The site on this target, a transcriptional regulator, posed a mixed chemical problem. Aromatic rings and methionines on its helices and strands offered nonpolar surface, while an adjoining loop presented prolines, a charged arginine and exposed backbone. A binder had to cover the greasy parts without leaving polar groups buried and unpaired.

Target sequence: MCCLLDALSETQGEWRHGYDLMKATGLLSGTLYPLLMRMTEQGLVEAEWREPAQPGRPARHAYRLTSAGTALARDLAGSAPGQPFKGALA

Starting antibody Fv: VH: EVQLQESGAELVRPGTSVKMSCKAAGYTFDNDIIGWVKQRPGHGLEWIGDIFLPDGSTNYNEKFKGKATLTADTSSSTAYMQLSSLTSEDSALYYCARGDFDSLGIFEYWGQGTLVTVSA VL: DIVMTQSPASLSASVGETVTITCRASENINNLLTWYQQKQGKSPQLLVYNAKYLYEGVPSRFSGSGSGTQFSLKINSLQPEDFGSYYCQHLYFYPKTFGTGTKLEIK

Predicted structure:
């Protein structure tokens, strides 16, 4: 959970695909996608359909922190070393 | 052109197991996901589960946990499904389908189906 | 599990008619809805993804619409090759269930 927040915050609001986030976090797909959907429901992550891998293929789902998610990530990073992101997913 | 080749029809007895295969011909994408779908006459399509080829991670419909086991061999671009403890309710046509993992498992390509007939 | 219910279950129509098939989700799935066509004796084929985008090679007489829990597939000016079964599927959460299906038959 906290490693996903860290991975998303590292890219300055760039759009990230699930596969890249799996590699960055070490999470499996069965854990990653439920977490992303929950964070999206809580307004911390936004998702968008973007360019396909190749012309003619379906668009790919991409993710980034919202303004709220970014602010929370900065607050947690500034307030306590090693304290994971929590509470926002209640 | 991408083609999925499924293994041939199976005639099997109740209580046994069957393992079917789904091989991608042509080329594979680094981030493929392979899904499995059951179809009985008059019953439409049922999603069984999927497997992410690069890491072998699986997601199952709870209805099929304990019934179906999904595995893969990424070096040969082949996915497998084993059905255990077969009953007549398992008689069906079983499709494999493939898509881009980052497209959330939209099934772009489908195999021809493997017919499984469970008969005493 | 999210239950996907299609309406009608079967539909008879003539070549040249326009038909609409609906799909209702028991929970909000945003726009994460796909449509598949299955012609008699063939494997399913992708028609529409993300509720409204046509897959490569799908004729423009097909159109998808909707969001949230209510979705539609419209087929303008039916052609002989359009008869068969249609299924929606959501991609919002596991299990990624299919709709109950709609069989489109020639009148």

All structures and binding outcomes here came from computational prediction, and none was measured experimentally. Binder residues are marked HC (heavy chain) or LC (light chain) and numbered sequentially along each chain; unmarked residues belong to the target. Each trial edited the current lead, initially the starting design, and was judged against it.

## Trial 1: HC 29 and 104

HC Phe29Leu/Leu104Ile was predicted to impair binding. HC Phe29 had made no consistent target contact, whereas HC Leu104, in CDR-H3, had rested against Tyr33, Trp49 and His61. The variant could not be placed reliably on the target, so its contacts offered no explanation, and neither edit could be blamed alone.

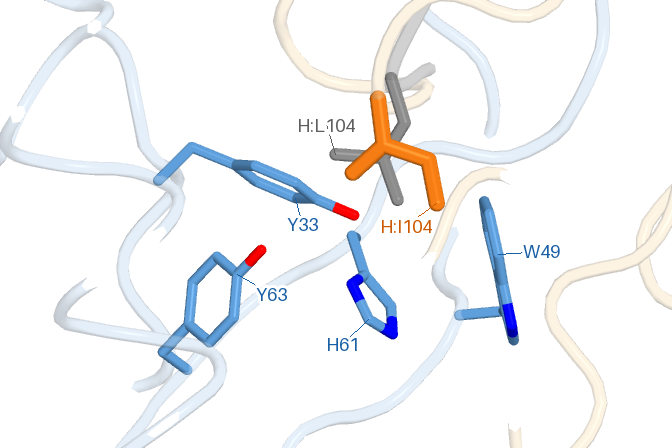
HC Leu104Ile near Tyr33, Trp49, His61 and Tyr63, with the old side chain gray, the new one orange and target residues blue. The close-ups each come from a single predicted structure, whose polar contacts are dashed; some don't hold up in repeat predictions, and the text doesn't count them.

## Trial 2: HC 52 and 108

HC Phe52Leu/Glu108Asp was predicted to improve binding and became the current lead. In CDR-H2, HC Leu52 kept the ring's contacts with Tyr19 and Met22. In CDR-H3, the shorter HC Asp108 retained the salt bridge to Arg57 and contact with Pro58. LC Tyr49 and LC Tyr55 gained hydrogen bonds to the backbone of Ala59 and Gly56, respectively. The target loop may have seated more closely, though the credit could not be divided.

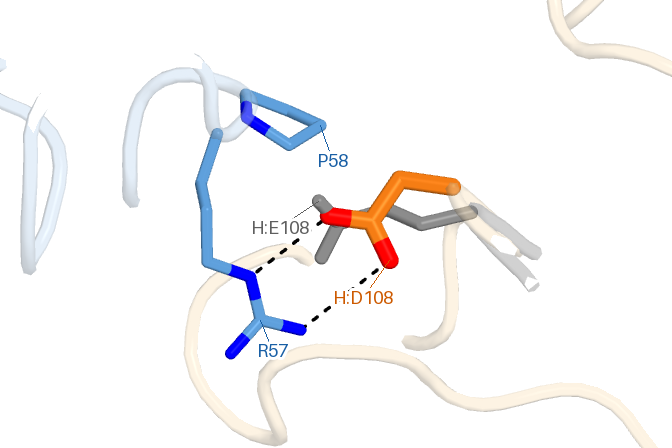
HC Glu108Asp beside Arg57 and Pro58.

## Trial 3: HC 31

With HC Asn31Leu, the modelled interaction got stronger, and the edit was carried forward. Both side chains at this CDR-H1 position lay against Tyr19. A hydrocarbon probably suited the aromatic ring better than an amide, which costs more to strip of water.

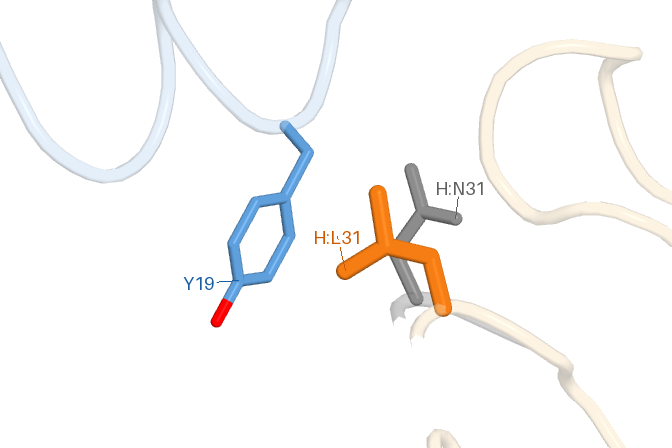
HC Asn31Leu beside Tyr19.

## Trial 4: HC 55

HC Asp55Trp was predicted to destabilize the complex severely and was discarded. The CDR-H2 aspartate had only grazed Met22, while tryptophan leaned against both Met22 and Lys23. The added contact may have been outweighed by crowding, or by removing a negative charge near the lysine.

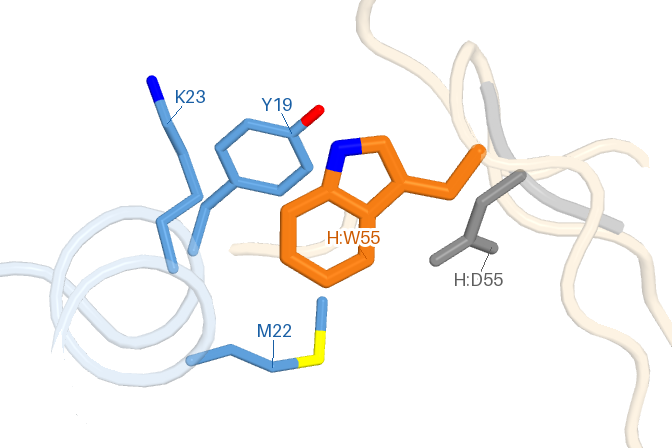
HC Asp55Trp with Tyr19, Met22 and Lys23.

## Trial 5: HC 31 and 32

The modelled interaction became much weaker with HC Leu31Gly/Asp32Tyr, so the current lead stayed. Glycine gave up most of the leucine's contact with Tyr19. HC Asp32 had formed a salt bridge with Arg57, and tyrosine found no lasting partner. Either CDR-H1 loss could have mattered, despite new contacts between HC Asp30 and Tyr19.

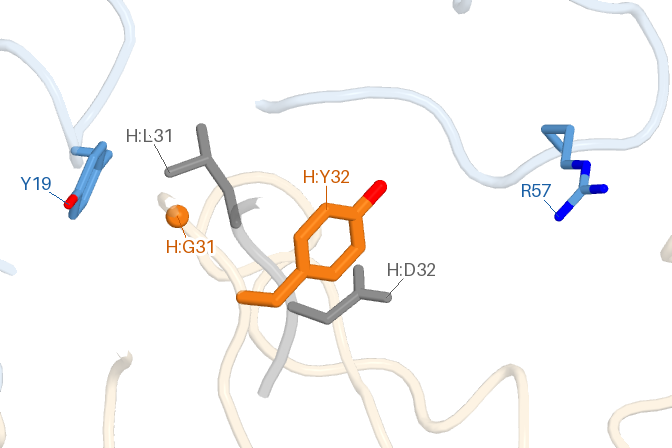
HC Leu31Gly/Asp32Tyr with Tyr19 and Arg57.

## Trial 6: HC 32 and 108

HC Asp32Trp/Asp108Tyr was predicted to impair binding greatly and was dropped. Both aspartates had paired with Arg57. Tryptophan made no stable contact, while tyrosine touched Arg57 and Pro58 without offering a countercharge. HC Asp100 picked up a salt bridge to Arg57, but this apparently could not replace the original arrangement.

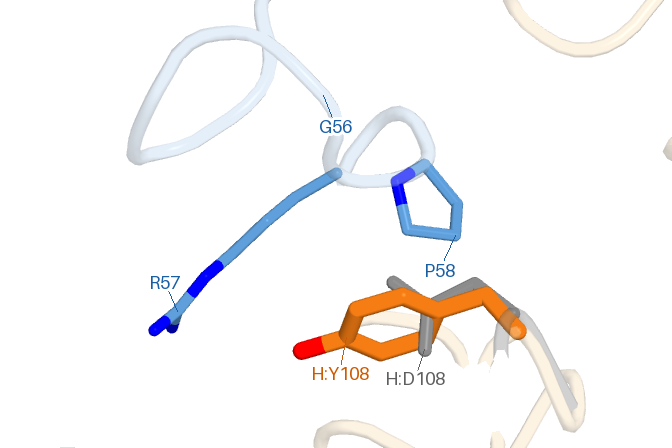
HC Asp108Tyr with Gly56, Arg57 and Pro58.

## Trial 7: HC 52 and 54

A large predicted destabilization followed HC Leu52Phe/Pro54Phe, which was not kept. HC Phe54 occupied the Tyr19 and Met22 surface that proline had scarcely reached, while HC residue 52 shifted from Tyr19 to Ser29, Gly30 and Tyr33. LC Leu32 lost Met37 and Trp49, suggesting that the extra bulk in CDR-H2 displaced the binder more widely.

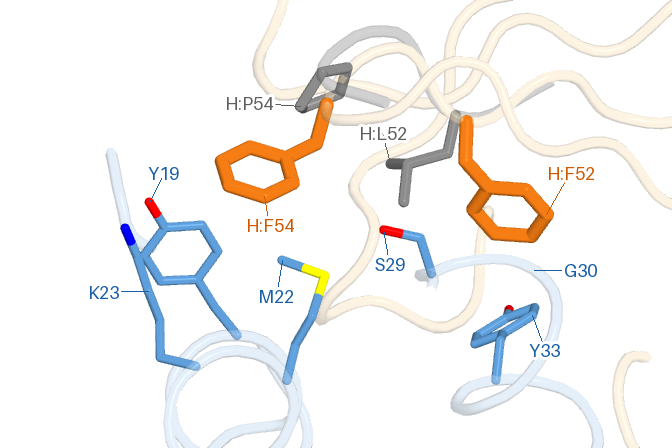
HC Leu52Phe/Pro54Phe with Tyr19, Met22, Ser29, Gly30 and Tyr33, the old binder superimposed on the new pose.

## Trial 8: HC 59 and 101

HC Asn59Ser/Phe101Tyr made the modelled interaction far weaker and was rejected. Serine lost the asparagine's hydrogen bond to Ser29. In CDR-H3, tyrosine preserved the contacts with Tyr19, Met22, Ser29 and Tyr33 and added a hydrogen bond to the Ser29 backbone. Burying its hydroxyl may have been costly, but these modest contact changes did not clearly explain so large a decline.

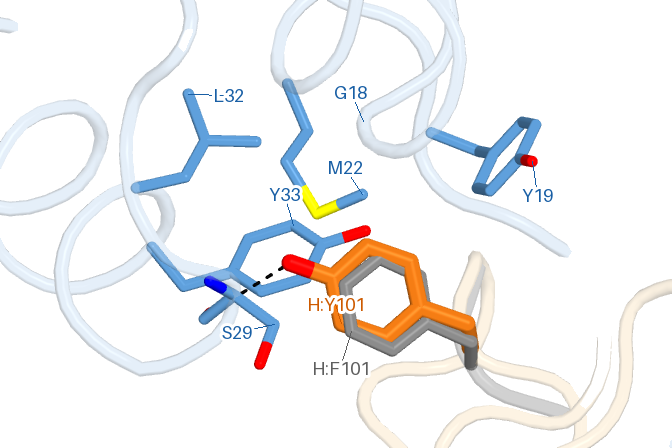
HC Phe101Tyr among Tyr19, Met22, Ser29 and Tyr33.

## Trial 9: HC 106 and LC 92

HC Ile106Val/LC Tyr92Phe was predicted to impair binding sharply, leaving the current lead in place. The smaller valine still reached Pro58 but not Trp49. In CDR-L3, phenylalanine lacked the hydroxyl that had bonded to Glu41, and contact with Met37 vanished too. LC Asn50 also lost its hydrogen bond to Trp49, so these small trims seemed to loosen a broad area.

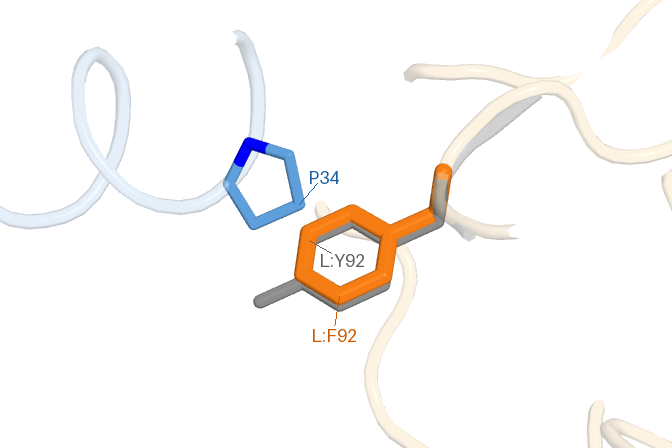
LC Tyr92Phe near Pro34, the old binder superimposed on the new pose.

## Trial 10: HC 57 and LC 93

HC Ser57Asp/LC Phe93Asp was predicted to stabilize the complex and became the current lead. The CDR-H2 serine had by then no persistent contact; aspartate touched Leu28 and hydrogen-bonded to the side chain and backbone of Ser29. HC Asp55 also gained a hydrogen bond to Tyr19. LC Asp93 largely surrendered the ring's contact with Pro34, so the new polar network was the likelier benefit, although neither edit was tested alone.

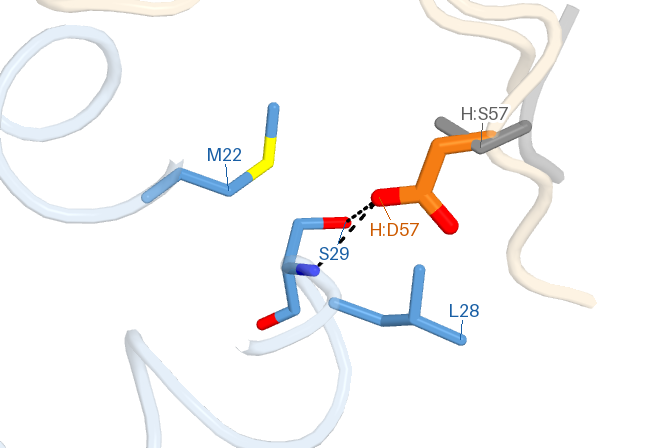
HC Ser57Asp with Met22, Leu28 and Ser29.

## Trial 11: HC 52

HC Leu52Ile greatly weakened the modelled interaction and was discarded. Leucine had covered Tyr19 and Met22, but its isomer only brushed Ser29. HC Asp55 lost a salt bridge to Lys23, and HC Phe101 lost Met22. Branching nearer the backbone probably fitted poorly here and disturbed the neighbours.

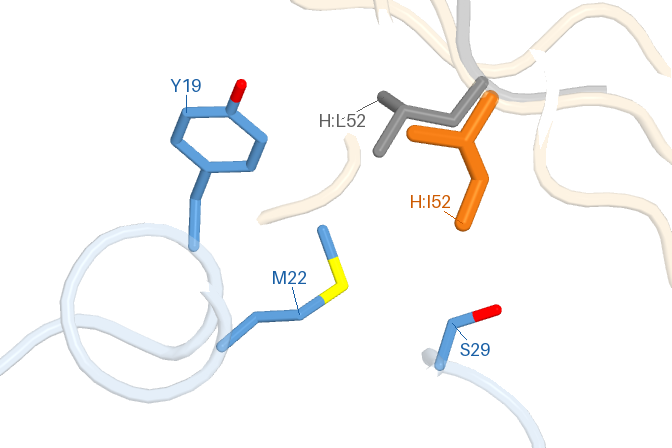
HC Leu52Ile with Tyr19, Met22 and Ser29.

## Trial 12: HC 52

HC Leu52Gly was predicted to impair binding and was not retained. This position lost its contacts with Tyr19 and Met22, and HC Asp55 moved from Tyr19 and Lys23 toward Met22, Leu28 and Ser29. Glycine did less harm than isoleucine, perhaps because a gap allowed rearrangement that an ill-fitting side chain obstructed.

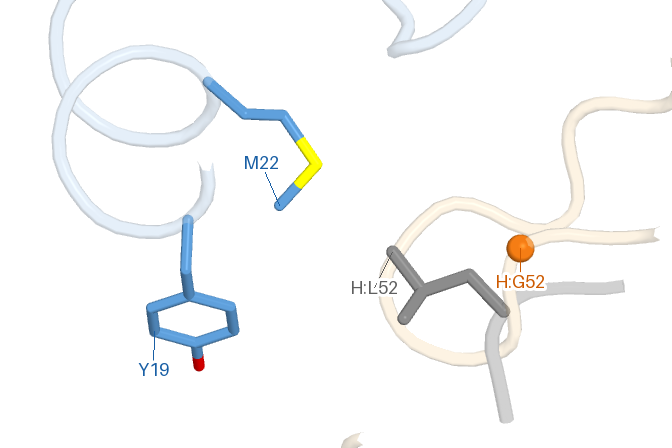
HC Leu52Gly with Tyr19 and Met22.

## Trial 13: HC 57 and LC 50

The complex was predicted to lose stability with HC Asp57Ile/LC Asn50Leu, so the current lead stood. Isoleucine touched Met22 and Leu28 but could not keep the hydrogen bonds to Ser29. In CDR-L2, leucine stayed against Trp49 without the asparagine's hydrogen bond. Nonpolar contact seemed a poor substitute at one or both sites.

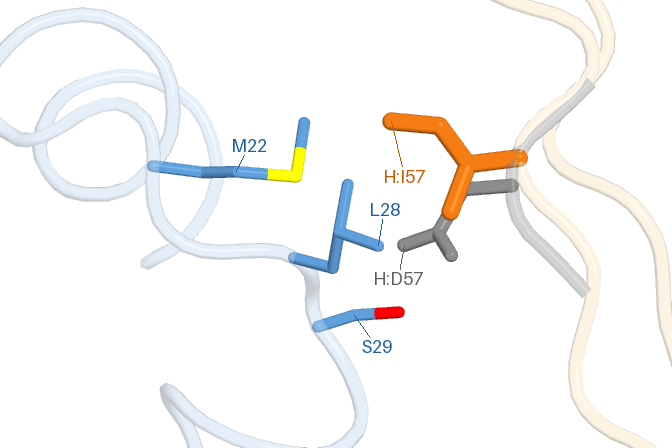
HC Asp57Ile with Met22, Leu28 and Ser29.

## Trial 14: HC 100 and 108

HC Asp100Trp/Asp108Trp was predicted to destabilize the complex greatly and was abandoned. HC Trp100 lay against Arg57 and Pro58, where aspartate had made little contact. However, the HC Asp108 salt bridge to Arg57 disappeared, as did that from the unedited HC Asp32. As in trial 6, aromatic bulk appeared unable to replace charge pairing.

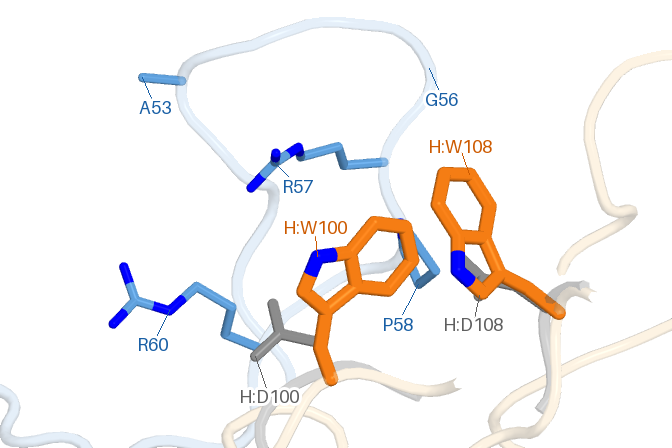
HC Asp100Trp/Asp108Trp with Arg57, Pro58 and Arg60.

## Trial 15: LC 31

LC Asn31Thr was predicted to improve binding and was carried forward. The CDR-L1 asparagine had only skimmed Trp49, and threonine made no sustained target contact. LC Tyr49 and LC Tyr53 both gained contact with Trp49, so the benefit was probably indirect, with neighbouring rings settling around the indole.

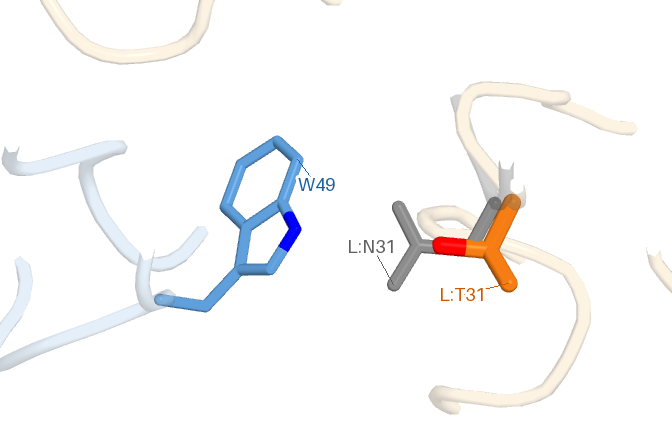
LC Asn31Thr near Trp49.

## Trial 16: HC 104 and LC 55

The modelled interaction weakened with HC Leu104Trp/LC Tyr55Asn, which was set aside. Tryptophan kept Tyr33, Met37 and His61 and hydrogen-bonded to Tyr63, but lost Trp49, as did HC Ile106 and LC Leu32. In CDR-L2, asparagine gave up the tyrosine's contacts with Arg57 and Pro58 and its hydrogen bond to the Gly56 backbone. Either set of losses could have outweighed the new bond.

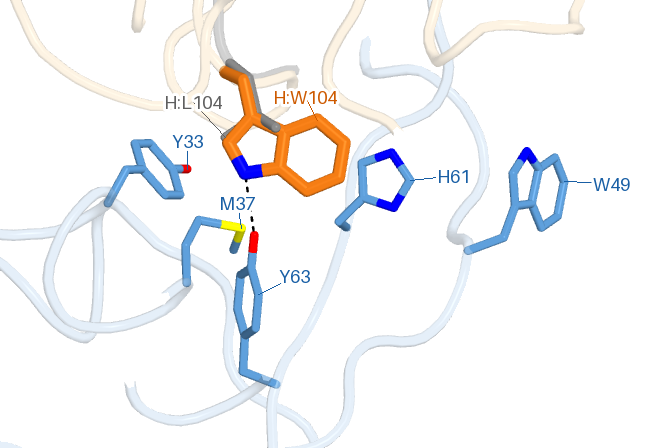
HC Leu104Trp among Tyr33, Met37, Trp49, His61 and Tyr63.

## Trial 17: HC 103

HC Ser103Ile was predicted to impair binding severely and was rejected. The CDR-H3 serine had hydrogen-bonded to the backbone of Pro58 and Ala59, whereas isoleucine merely pressed against Pro58 and Arg60. HC Phe101 also lost its backbone hydrogen bond to Tyr33. A small hydroxyl probably both satisfied the target backbone and helped position CDR-H3.

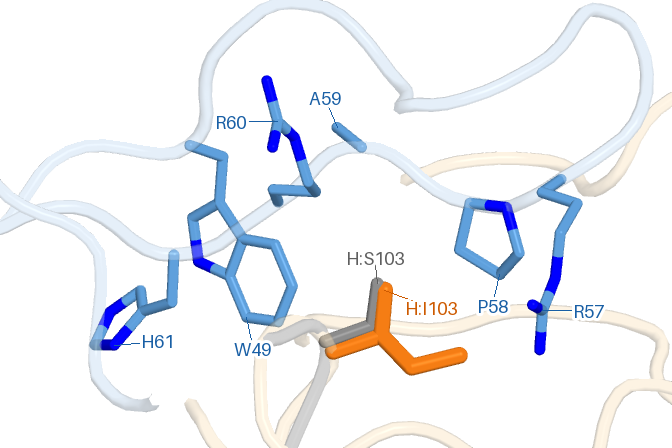
HC Ser103Ile with Pro58, Ala59 and Arg60.

## Trial 18: LC 28

LC Asn28Ile left predicted binding essentially unchanged and was not adopted. The CDR-L1 asparagine had hardly reached Glu41, and isoleucine made no regular contact, consistent with a position at the rim of the interface.

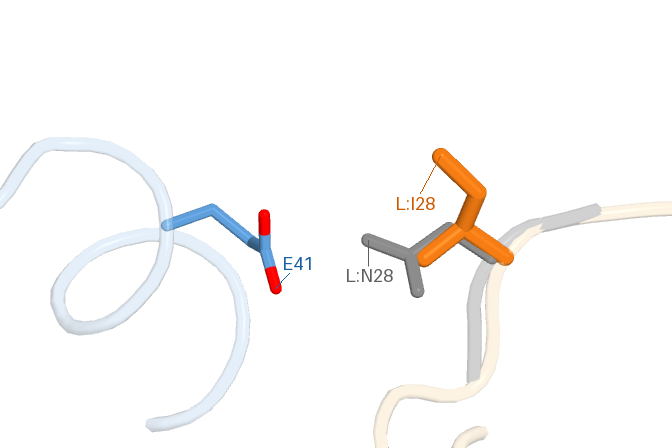
LC Asn28Ile near Glu41.

## The final design and its lessons

The best design came from trial 15 and carried HC Asn31Leu/Phe52Leu/Ser57Asp/Glu108Asp and LC Asn31Thr/Phe93Asp. It was predicted to bind far better than the starting design, with a confidently modelled interface.

Final sequence: VH: EVQLQESGAELVRPGTSVKMSCKAAGYTFDLDIIGWVKQRPGHGLEWIGDILLPDGDTNYNEKFKGKATLTADTSSSTAYMQLSSLTSEDSALYYCARGDFDSLGIFDYWGQGTLVTVSA VL: DIVMTQSPASLSASVGETVTITCRASENINTLLTWYQQKQGKSPQLLVYNAKYLYEGVPSRFSGSGSGTQFSLKINSLQPEDFGSYYCQHLYDYPKTFGTGTKLEIK

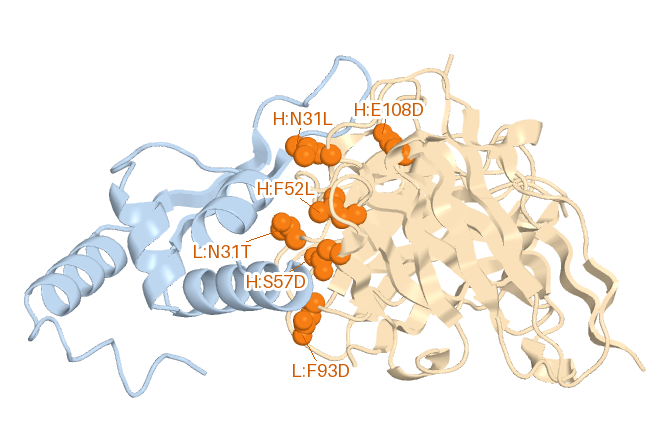
The whole final complex, with the target pale blue, the binder pale orange and side chains changed from the start as orange spheres.

The predictions favored nonpolar side chains of the right shape on the target's hydrophobic surfaces. HC Leu31, HC Leu52 and HC Phe101 covered the Tyr19 and Met22 patch. HC Leu104 lay against Tyr33, Met37 and Trp49, while HC Ile106 and LC Leu32, Tyr49 and Tyr53 further enclosed that tryptophan.

Around these patches, they favored matched polar partners: HC Asp32 and Asp108 for Arg57, HC Asp55 for Tyr19 and Lys23, and HC Asp57 and Asn59 for Ser29. LC Asn50 bonded to Trp49 and LC Tyr92 to Glu41. Exposed target backbone was met by HC Ser103, LC Tyr49, LC Tyr55 and HC Asp102, the last never varied. Many of these preferences rested on paired edits and were therefore less certain.

The clearest things to avoid, according to the predictions, were isoleucine or glycine at HC 52, tryptophan at HC 55 and isoleucine at HC 103. More broadly, they disfavored trading a salt bridge or hydrogen bond for hydrophobic bulk, even where the larger side chain touched more of the target.